# Designing an antibody Fv against a NOL1/NOP2/sun family protein

The binder covers an aromatic-rich patch of strands and loops, edged by an acidic helix, on a NOL1/NOP2/sun family protein from Eubacteriales (possibly one domain of it).

Target sequence: MALKKEEYPAVIDFQPEDERAVRYLKGETIAVSSEEEASLDSRFSWILVCTGGFPLGWAKRLKGSLKNKYYPGWRWQ

Starting binder: VH: EVQLVESGGGLVQPGGSLRLSCAASGFTFSSYFMSWVRQAPGKGLEWVSLINKDGSNTYYADSVKGRFTISRDNSKNTLYLQMNSLRAEDTAVYYCARAKERHLMLYIDVWGQGTLVTVSS VL: DIQMTQSPSSLSASVGDRVTITCQASQDIPETVNWYQQKPGKAPKLLIYDVSKLHTGVPSRFSGSGSGTDFTFTISSLQPEDIATYYCQQSFGGTITFGQGTKVEIK

Folding the sequences together gives this model.
């Protein structure tokens, strides 16, 4: 069994082909389906946006969308 | 055991230069971001600088930009801070710090004991 | 830059008291605030990361909570060895900023 990693509870993980990952990196607010929205833990308003398991950045939860909080300038990596 | 040991602190006149070193042991040095954090006498913690794992990216607090240079030598497990154009307000204990990244955010999980830099006429 | 403002700047309490320290961010940030303890004459050490997670070896009397701009650090039953200055810290937005510290003393 792989070691458990401490994961952020509220993650949306786009498939690598999902156009929303590229739009997110461009600074766009992202629409989410009602199924996707329901799967996010309702206790959290900050959502970690990932693609293929890799974190891209942060978003703020809205109804039906994720407000972009990506910092495209200065970054850790 | 994980250890960070700073050296190179001392007394220097305003406008002078000093180079701090931090010897790391007990962990894979090249797998971590490293940082300098300082504390003026009787004051709080102030972040100074950060360097990524391979040294390709460096980051500075506004108060030290253009005067201080962070670097690392992963073959020697050593972190450096070159401090130029020193001012009285740079007087502080300088801590070497190991930073850990989670969710694109950083926290410091190991601190050295610090080295004192005094900038005085 | 995102500022972190701690309250109170100092406090004095009795052994066994519940102690609460707050940290307010200058803007809404993710739940990734960390807390450090610095005993007199010593280097800081990590107590809590990501708001509420205890670092290895940290006693369970220490806890954290909060979201948005308001974050809280609590010592449920103050012990003599908890005399220290406590700092919050954040790194959202590409900078690392600490609160100014809260000095905790025993009456």
């Amino acid at each position: 069994m792989a070691l458990k990693k401490e994961e952020y509870p509220a993650v949306i993980d786009f498939q690598p082909e999902d156009e929303r990952a590229v739009r997110y990196l461009k600074g766009e607010t992202i629409a989410v389906s009602s199924e996707e929205e329901a799967s996010l833990d309702s206790r959290f308003s900050w959502i970690l946006v990932c693609t293929g398991g890799f974190p891209l950045g942060w978003a703020k939860r809205l109804k039906g969308s994720l407000k972009n909080k990506y910092y495209p300038g200065w970054r850790w990596q | 055991e994980v250890q960070l040991v700073e050296s190179g602190g001392g007394l220097v006149q305003p406008g002078g230069s000093l180079r701090l070193s931090c010897a790391a042991s007990g962990f894979t040095f090249s797998s971590y971001f490293m940082s300098w954090v300082r504390q003026a006498p009787g004051k709080g913690l102030e972040w100074v600088s950060l360097i990524n794992k391979d040294g390709s990216n460096t980051y500075y607090a506004d108060s030290v930009k253009g005067r201080f240079t962070i670097s690392r030598d992963n073959s020697k497990n050593t972190l450096y801070l070159q401090m130029n154009s020193l001012r009285a307000e740079d007087t502080a204990v300088y801590y070497c710090a190991r930073a850990k990244e989670r969710h694109l955010m950083l926290y410091i999980d190991v601190w050295g004991q610090g080295t004192l830099v005094t900038v005085s006429s | 830059d995102i500022q972190m403002t701690q309250s109170p700047s100092s406090l004095s309490a009795s052994v066994g008291d519940r102690v609460t320290i707050t940290c307010q961010a200058s803007q809404d940030i993710p739940e990734t605030v960390n807390w450090y303890q610095q005993k007199p004459g010593k280097a800081p050490k990590l107590l809590i990361y990501d708001v509420s997670k205890l670092h290895t070896g940290v006693p369970s009397r220490f806890s954290g909570s909060g979201s948005g701009t308001d974050f809280t650090f609590t010592i449920s039953s103050l012990q003599p060895e908890d005399i220290a200055t406590y700092y919050c810290q954040q790194s959202f937005g590409g900078t690392i900023t600490f609160g100014q510290g809260t000095k905790v003393e025993i009456k």

H: and L: mark the binder's heavy and light chains, each numbered sequentially; unprefixed residues are the target's. Initially, CDR-H3 reaches E6, Y8 and the P55–W58 strand, CDR-L1 and CDR-L3 gather around W46 and W58, and CDR-H1 and CDR-H2 meet W74–W76.

Every structure and outcome here comes from computation, without laboratory measurement. Each mutant is compared with the parent sequence, the best design up to that point.

## 1. H:L50I, H:R102I, L:I96N

Q: H:R102 salt-bridges to E6, while H:L50 and L:I96 lack steady contacts. Is binding preserved with these substitutions?

A: No, predicted binding is reduced. H:I102 still packs on E6 and H:I50 reaches W74, but H:H103 loses Y8 and W58. That disturbance next door may be the cost.

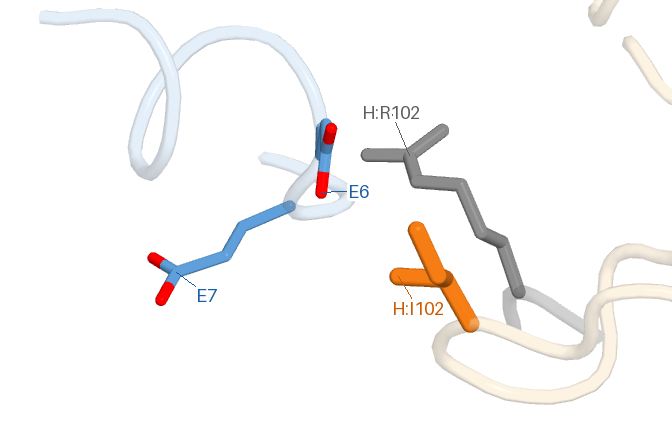
H:R102I near E6 and E7, with the old side chain gray, the new one orange and target residues blue. In every panel, a dashed line is a polar contact in that particular model; the description keeps to bonds found in a majority of the models.

## 2. H:R102P

Q: Proline alone replaces the arginine paired with E6. Is the effect on affinity positive, negative or null?

A: Null, as predicted. H:P102 leaves the target, while H:N52 and H:Y59 gain hydrogen bonds to the Q77 backbone. The salt bridge appears dispensable, or readily compensated.

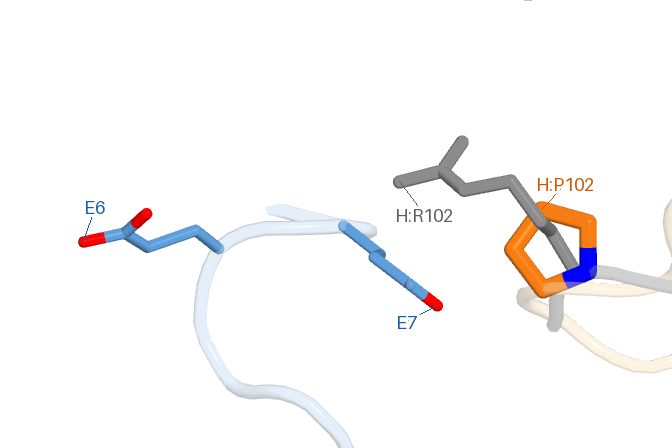
H:R102P with E6 and E7.

## 3. H:L50I, L:P30L, L:T95K

Q: L:P30 rests on W46 and W58, L:T95 grazes W74, and H:L50 has no steady partner. Could this mutant hold tighter?

A: No, the predicted hold is far looser, and no reliable complex emerges. Losing proline's compact, rigid ring against the tryptophans is a plausible cause, though not isolated.

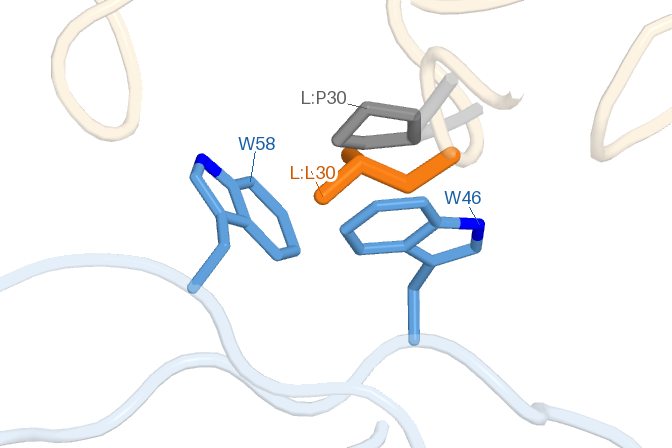
L:P30L with W46 and W58, overlaid on the parent's pose.

## 4. H:L106I, L:E31H, L:F92Q

Q: L:F92 packs on W46, W58 and Y71, L:E31 hydrogen-bonds to Y8, and H:L106 lacks a steady contact. True or false: this mutant binds less well than the parent sequence.

A: True, by prediction. H:I106 gains W74 and W76, but L:H31 and L:Q92 only brush the target. Polar glutamine is probably a poor stand-in for phenylalanine among aromatic rings.

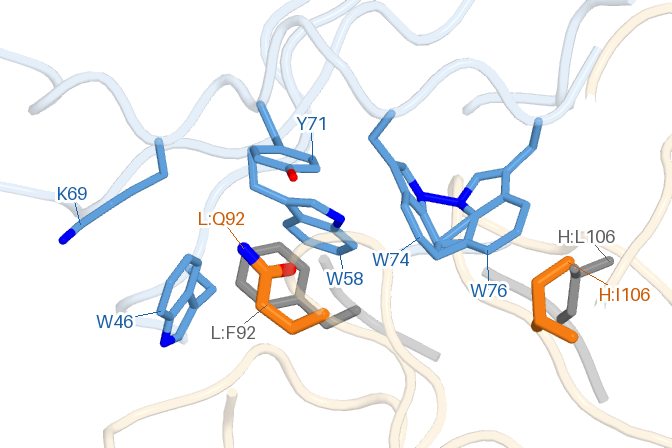
L:F92Q and H:L106I with W46, W58, Y71, W74 and W76.

## 5. H:F33R, H:Y59F, H:R102K

Q: H:F33 packs on W76, H:Y59 contacts W74 and the R75 backbone, and H:R102 pairs with E6. Does binding survive these substitutions?

A: Yes, predicted binding is essentially preserved. H:R33 hydrogen-bonds to the W76 backbone, H:F59 takes over packing on W76, and H:K102 skims E7. The target's tail seems to accept alternative partners.

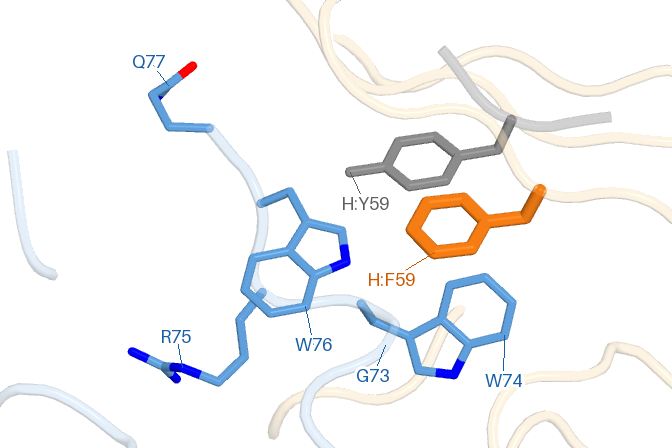
H:Y59F beside the stretch from G73 to Q77.

## 6. H:L104I, L:P30Y, L:G93W

Q: H:L104 lies along P55–G57, L:P30 meets W46 and W58, and L:G93 grazes Y71. Is the effect positive, negative or null?

A: Strongly negative in the prediction, with no trustworthy placement of the binder. Large rings replacing small residues may overcrowd the aromatic patch.

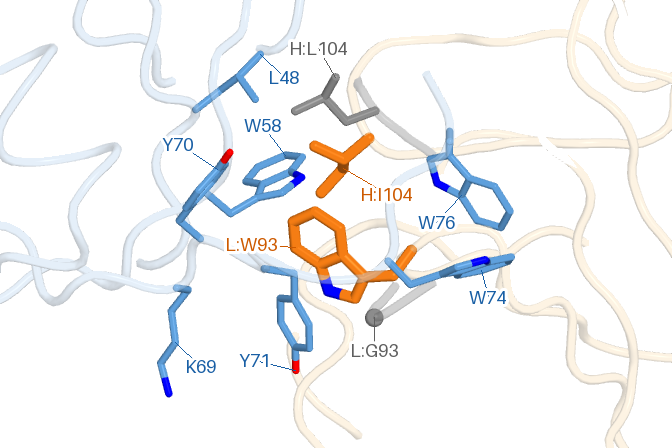
H:L104I and L:G93W near L48, W58, Y71 and W74, overlaid on the parent's pose.

## 7. L:E31D, L:K53R, L:G94N

Q: L:E31 hydrogen-bonds to Y8, L:K53 brushes E6 and E7, and L:G94 brushes W74. Could these substitutions tighten the hold?

A: No, the modelled hold stays similar. The shorter L:D31 loses the hydrogen bond, L:R53 stays peripheral, and L:N94 packs on G73. Small gains and losses may cancel.

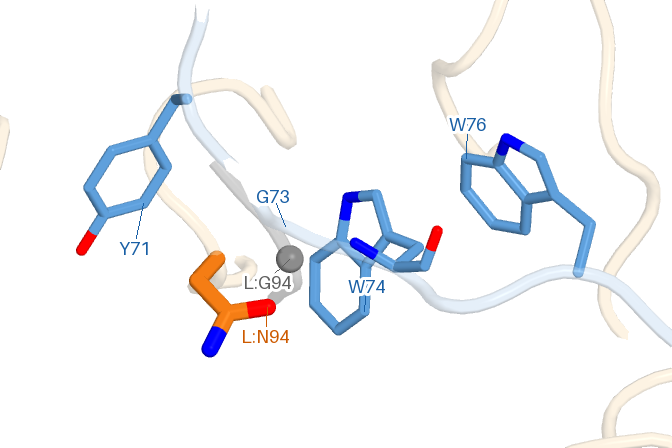
L:G94N with Y71, G73, W74 and W76.

## 8. L:D28L, L:Y49R, L:G94E

Q: L:D28 hydrogen-bonds to W46 and salt-bridges to K60; L:G94 skims W74, and framework L:Y49 has no steady contact. True or false: this mutant falls short of the parent sequence.

A: True, predicted binding is much weaker, and the pose is uncertain. Leucine can make neither of aspartate's polar interactions, although the added charges could also contribute.

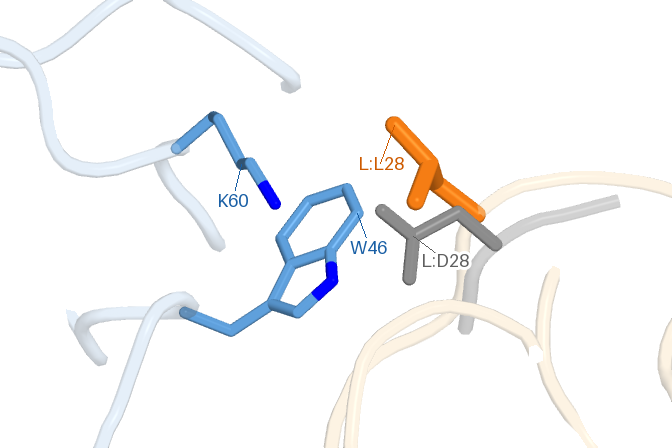
L:D28L with W46 and K60.

## 9. H:H103L, H:L104I, L:I96L

Q: H:H103 packs and hydrogen-bonds at Y8 and W58 and touches L48, H:L104 covers P55–G57, and L:I96 lacks a steady partner. Is binding preserved?

A: No, it is predicted to fall. H:L103 moves to L3 and E7, while H:I104 settles among L48, G57, W58, W74 and W76. Those contacts apparently do not compensate, hinting that H:103 suits a flat ring.

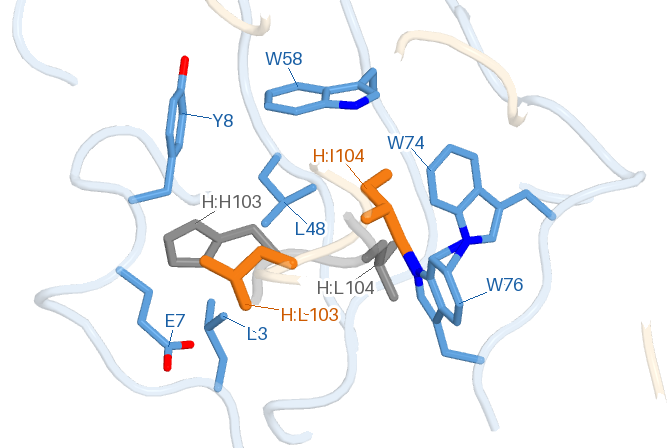
H:H103L and H:L104I with L3, E7, Y8, L48 and W58.

## 10. H:F33L, H:R102K, H:L106R

Q: H:F33 packs on W76, H:R102 pairs with E6, and H:L106 has no steady contact. Does affinity rise, fall or stay level?

A: Predicted affinity falls. H:K102 packs on E6, but neither H:L33 nor H:R106 engages the target. Since mutant 5 tolerated the lysine, the lost W76 contact or the unpaired arginine is more suspect.

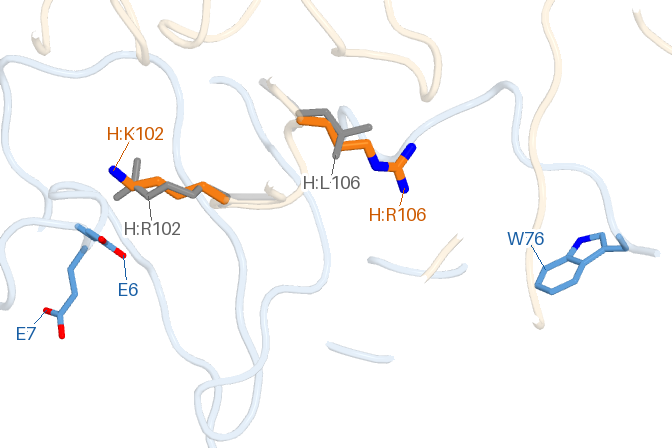
H:R102K and H:L106R with E6, E7 and W76.

## 11. H:H103F, H:L104Y, L:G94N

Q: H:H103 contacts Y8, L48 and W58, H:L104 lines P55–G57, and L:G94 grazes W74. Could this mutant grip more tightly?

A: Yes, a tighter hold is predicted, and it becomes the parent sequence. H:F103 packs on E7, Y8, L48 and W58. H:Y104 hydrogen-bonds to R75 and the P55 backbone, and L:N94 to the G73 backbone. Aromatic rings likely suit this hydrophobic surface, with tyrosine's hydroxyl adding polar reach. L:G94N brought no net gain in mutant 7, which points toward the heavy-chain pair without proving it.

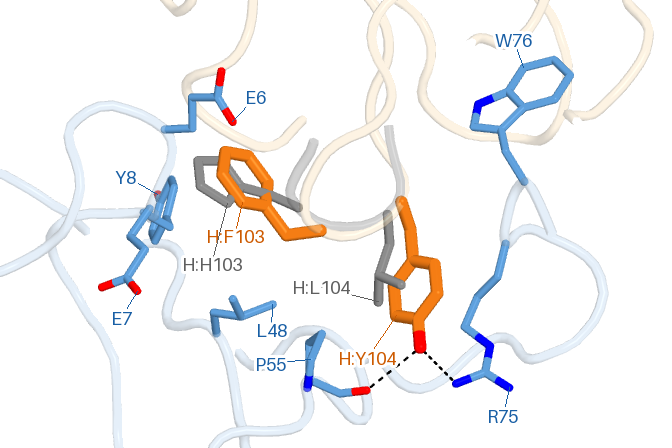
H:H103F and H:L104Y with Y8, L48, P55 and R75.

## 12. H:K100Q, L:E31P, L:S91D

Q: In the new parent sequence, H:K100 salt-bridges to E6, L:E31 contacts Y8 and F44–W46, and L:S91 meets W76. True or false: these substitutions weaken binding.

A: True, the prediction is weaker, with a shifted pose. L:P31 packs on Y8, F44 and W46, and L:D91 keeps a backbone hydrogen bond to W76. H:Q100 loses E6, so removing that positive charge may be responsible.

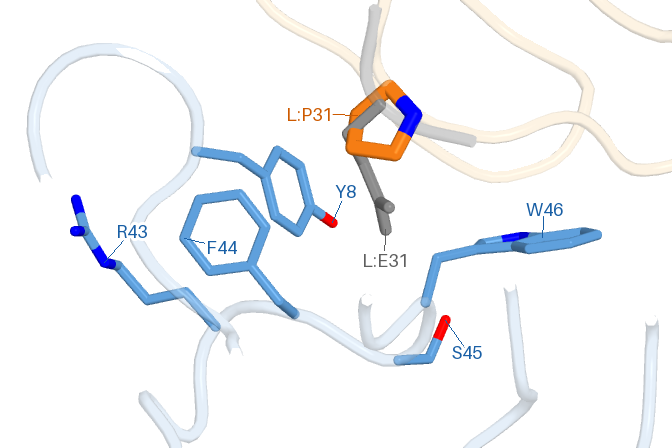
L:E31P with Y8, F44, S45 and W46.

## 13. H:F33V, L:E31T, L:I96V

Q: H:F33 packs on W76 and Q77, L:I96 on W76, and L:E31 meets Y8 and F44–W46. Is binding preserved with smaller residues?

A: No, predicted binding drops sharply and the pose shifts. Both valines lose their contacts, and L:T31 barely reaches Y8. Shortening side chains on both flanks probably leaves too little packing.

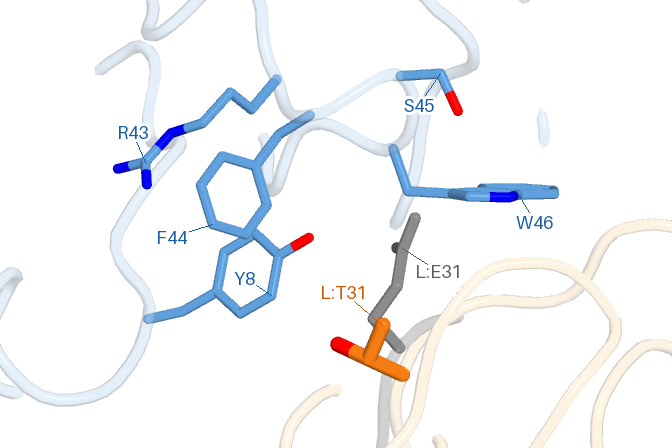
L:E31T with Y8, F44, S45 and W46.

## 14. H:N57Y, H:L106P, L:I29L

Q: H:N57 hydrogen-bonds to the Q77 backbone, H:L106 packs on W76, and the L:I29 backbone bonds to W46. Is the effect positive, negative or null?

A: The computed effect is strongly negative, and no dependable pose remains to explain it. Proline could distort CDR-H3, or tyrosine could crowd Q77.

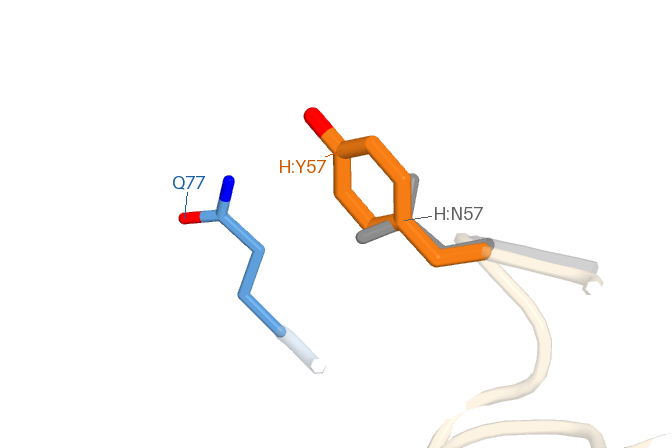
H:N57Y beside Q77, overlaid on the parent's pose.

## 15. H:K53N, L:S91D, L:G93L

Q: L:S91 packs and hydrogen-bonds at W76, L:G93 skims W74, and H:K53 has no steady partner. Could these substitutions strengthen the hold?

A: Yes, the predicted hold is tighter, and all three carry forward. L:L93 packs on Y71 and bonds to it through its backbone, while L:D91 and H:N53 make little or no contact. The pose shifts: H:F33 and H:W47 release W76, and H:L50 and H:Y59 engage W74. Leucine's added packing may help, but no substitution is isolated.

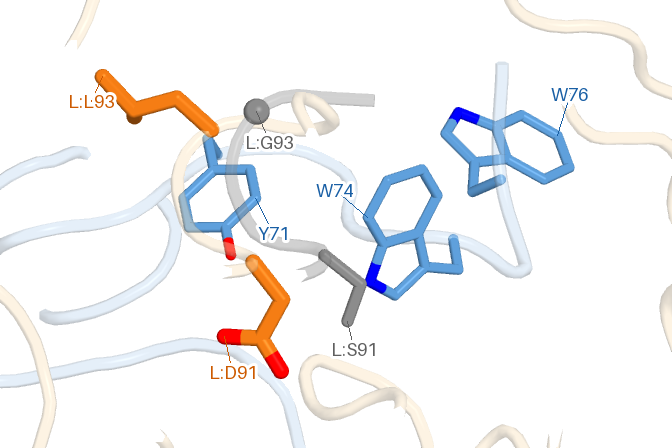
L:S91D and L:G93L with Y71, W74 and W76.

## 16. L:E31P

Q: L:E31 now packs on F44 and W46 and hydrogen-bonds to S45 and W46. True or false: with proline there, the binder falls behind the parent sequence.

A: False; it is predicted to bind better, and the substitution is kept. L:P31 packs on Y8, F44 and W46, and H:Y104 gains a hydrogen bond to the P72 backbone, although L:L93 loses its bond to Y71. Proline probably fits the aromatic surroundings and stiffens CDR-L1. Its setback in mutant 12 may therefore reflect the accompanying substitutions or the different parent.

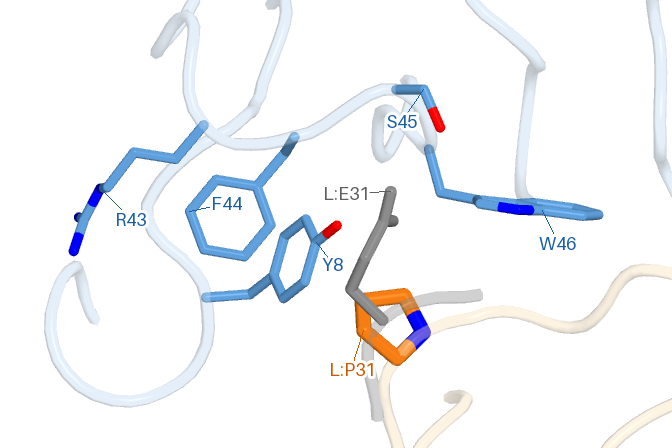
L:E31P among Y8, F44, S45 and W46.

## 17. L:P30G, L:P31K, L:I96E

Q: L:P30 and L:P31 together cover Y8, F44, W46 and W58, and L:I96 packs on W74. Is binding preserved?

A: No, predicted binding is greatly reduced, in a different pose. L:G30 and L:K31 lose the target, and L:E96 only brushes K63. Flexible or charged residues seem ill suited to these aromatic partners.

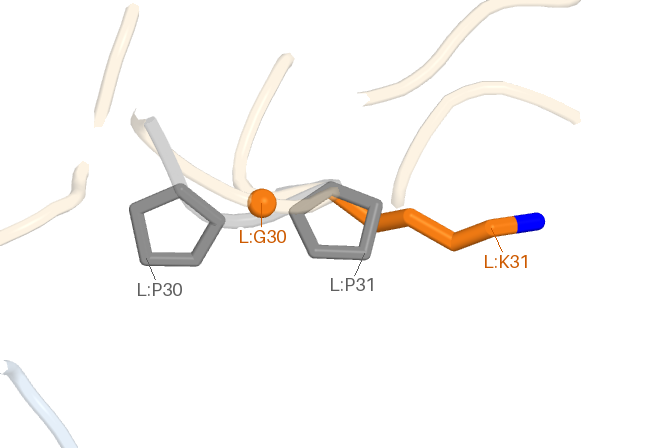
L:P31K and L:P30G, with the old binder overlaid on the new pose and no target residue close enough to draw.

## 18. H:F103Y, L:D50Y, L:I96L

Q: H:F103 now sits among A2, L3, F54, P55 and R75, with a backbone bond to W74. L:I96 packs on W74, and L:D50 grazes E7. Is the effect positive, negative or null?

A: Strongly negative, by prediction. H:Y103 hydrogen-bonds to the A2 backbone but loses F54, W74 and R75, while L:Y50 stays marginal. L:L96, H:F33 and H:L50 also lose W74. The added hydroxyl may displace the ring from its largely nonpolar niche, though the other substitutions could share responsibility.

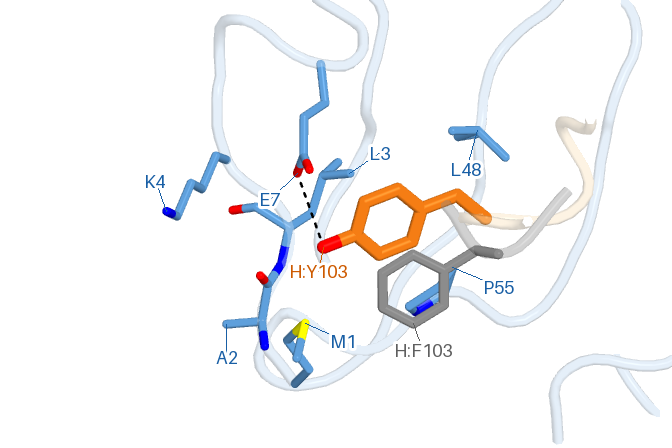
H:F103Y with A2, L3, E7, L48 and P55.

## What this target wants

The best design is mutant 16, carrying H:K53N, H:H103F, H:L104Y, L:E31P, L:S91D, L:G93L and L:G94N. Its modelled interface is confident, and its predicted binding far exceeds the starting design's.

Final binder: VH: EVQLVESGGGLVQPGGSLRLSCAASGFTFSSYFMSWVRQAPGKGLEWVSLINNDGSNTYYADSVKGRFTISRDNSKNTLYLQMNSLRAEDTAVYYCARAKERFYMLYIDVWGQGTLVTVSS VL: DIQMTQSPSSLSASVGDRVTITCQASQDIPPTVNWYQQKPGKAPKLLIYDVSKLHTGVPSRFSGSGSGTDFTFTISSLQPEDIATYYCQQDFLNTITFGQGTKVEIK

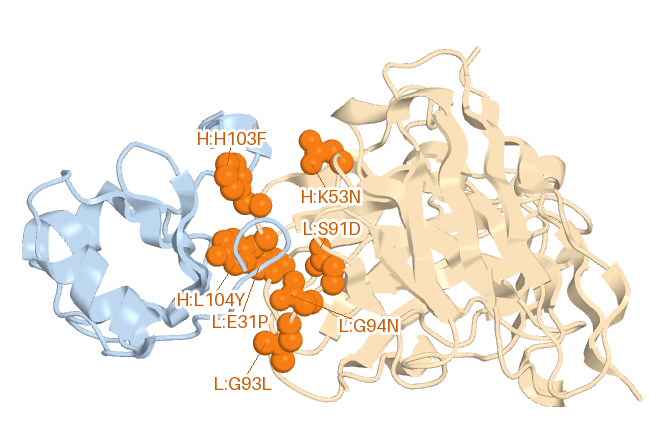
The final complex, with the target pale blue, the binder pale orange and side chains that differ from the start as orange spheres.

The predictions favor aromatic residues in CDR-H3: phenylalanine at H:103 against L3, F54 and P55, and tyrosine at H:104 between the P55–W58 strand and the Y71–G73 loop. In CDR-L1, they favor prolines at L:30 and L:31 against W46 and its aromatic neighbors, with aspartate at L:28 facing K60. In CDR-L3, they favor phenylalanine at L:92, leucine at L:93 and asparagine at L:94 around Y71. Hydrophobic side chains at H:33, H:50, H:59, H:106 and L:96 enclose W74.

H:102 appears tolerant. The predictions argue against replacing L:P30, removing the L:D28 charge, making L:92 polar, putting leucine or tyrosine at H:103, or shrinking the residues that pack on the target's tail. These cautions come from combined substitutions, so the proline at L:31 remains the only predicted gain traced to a single change.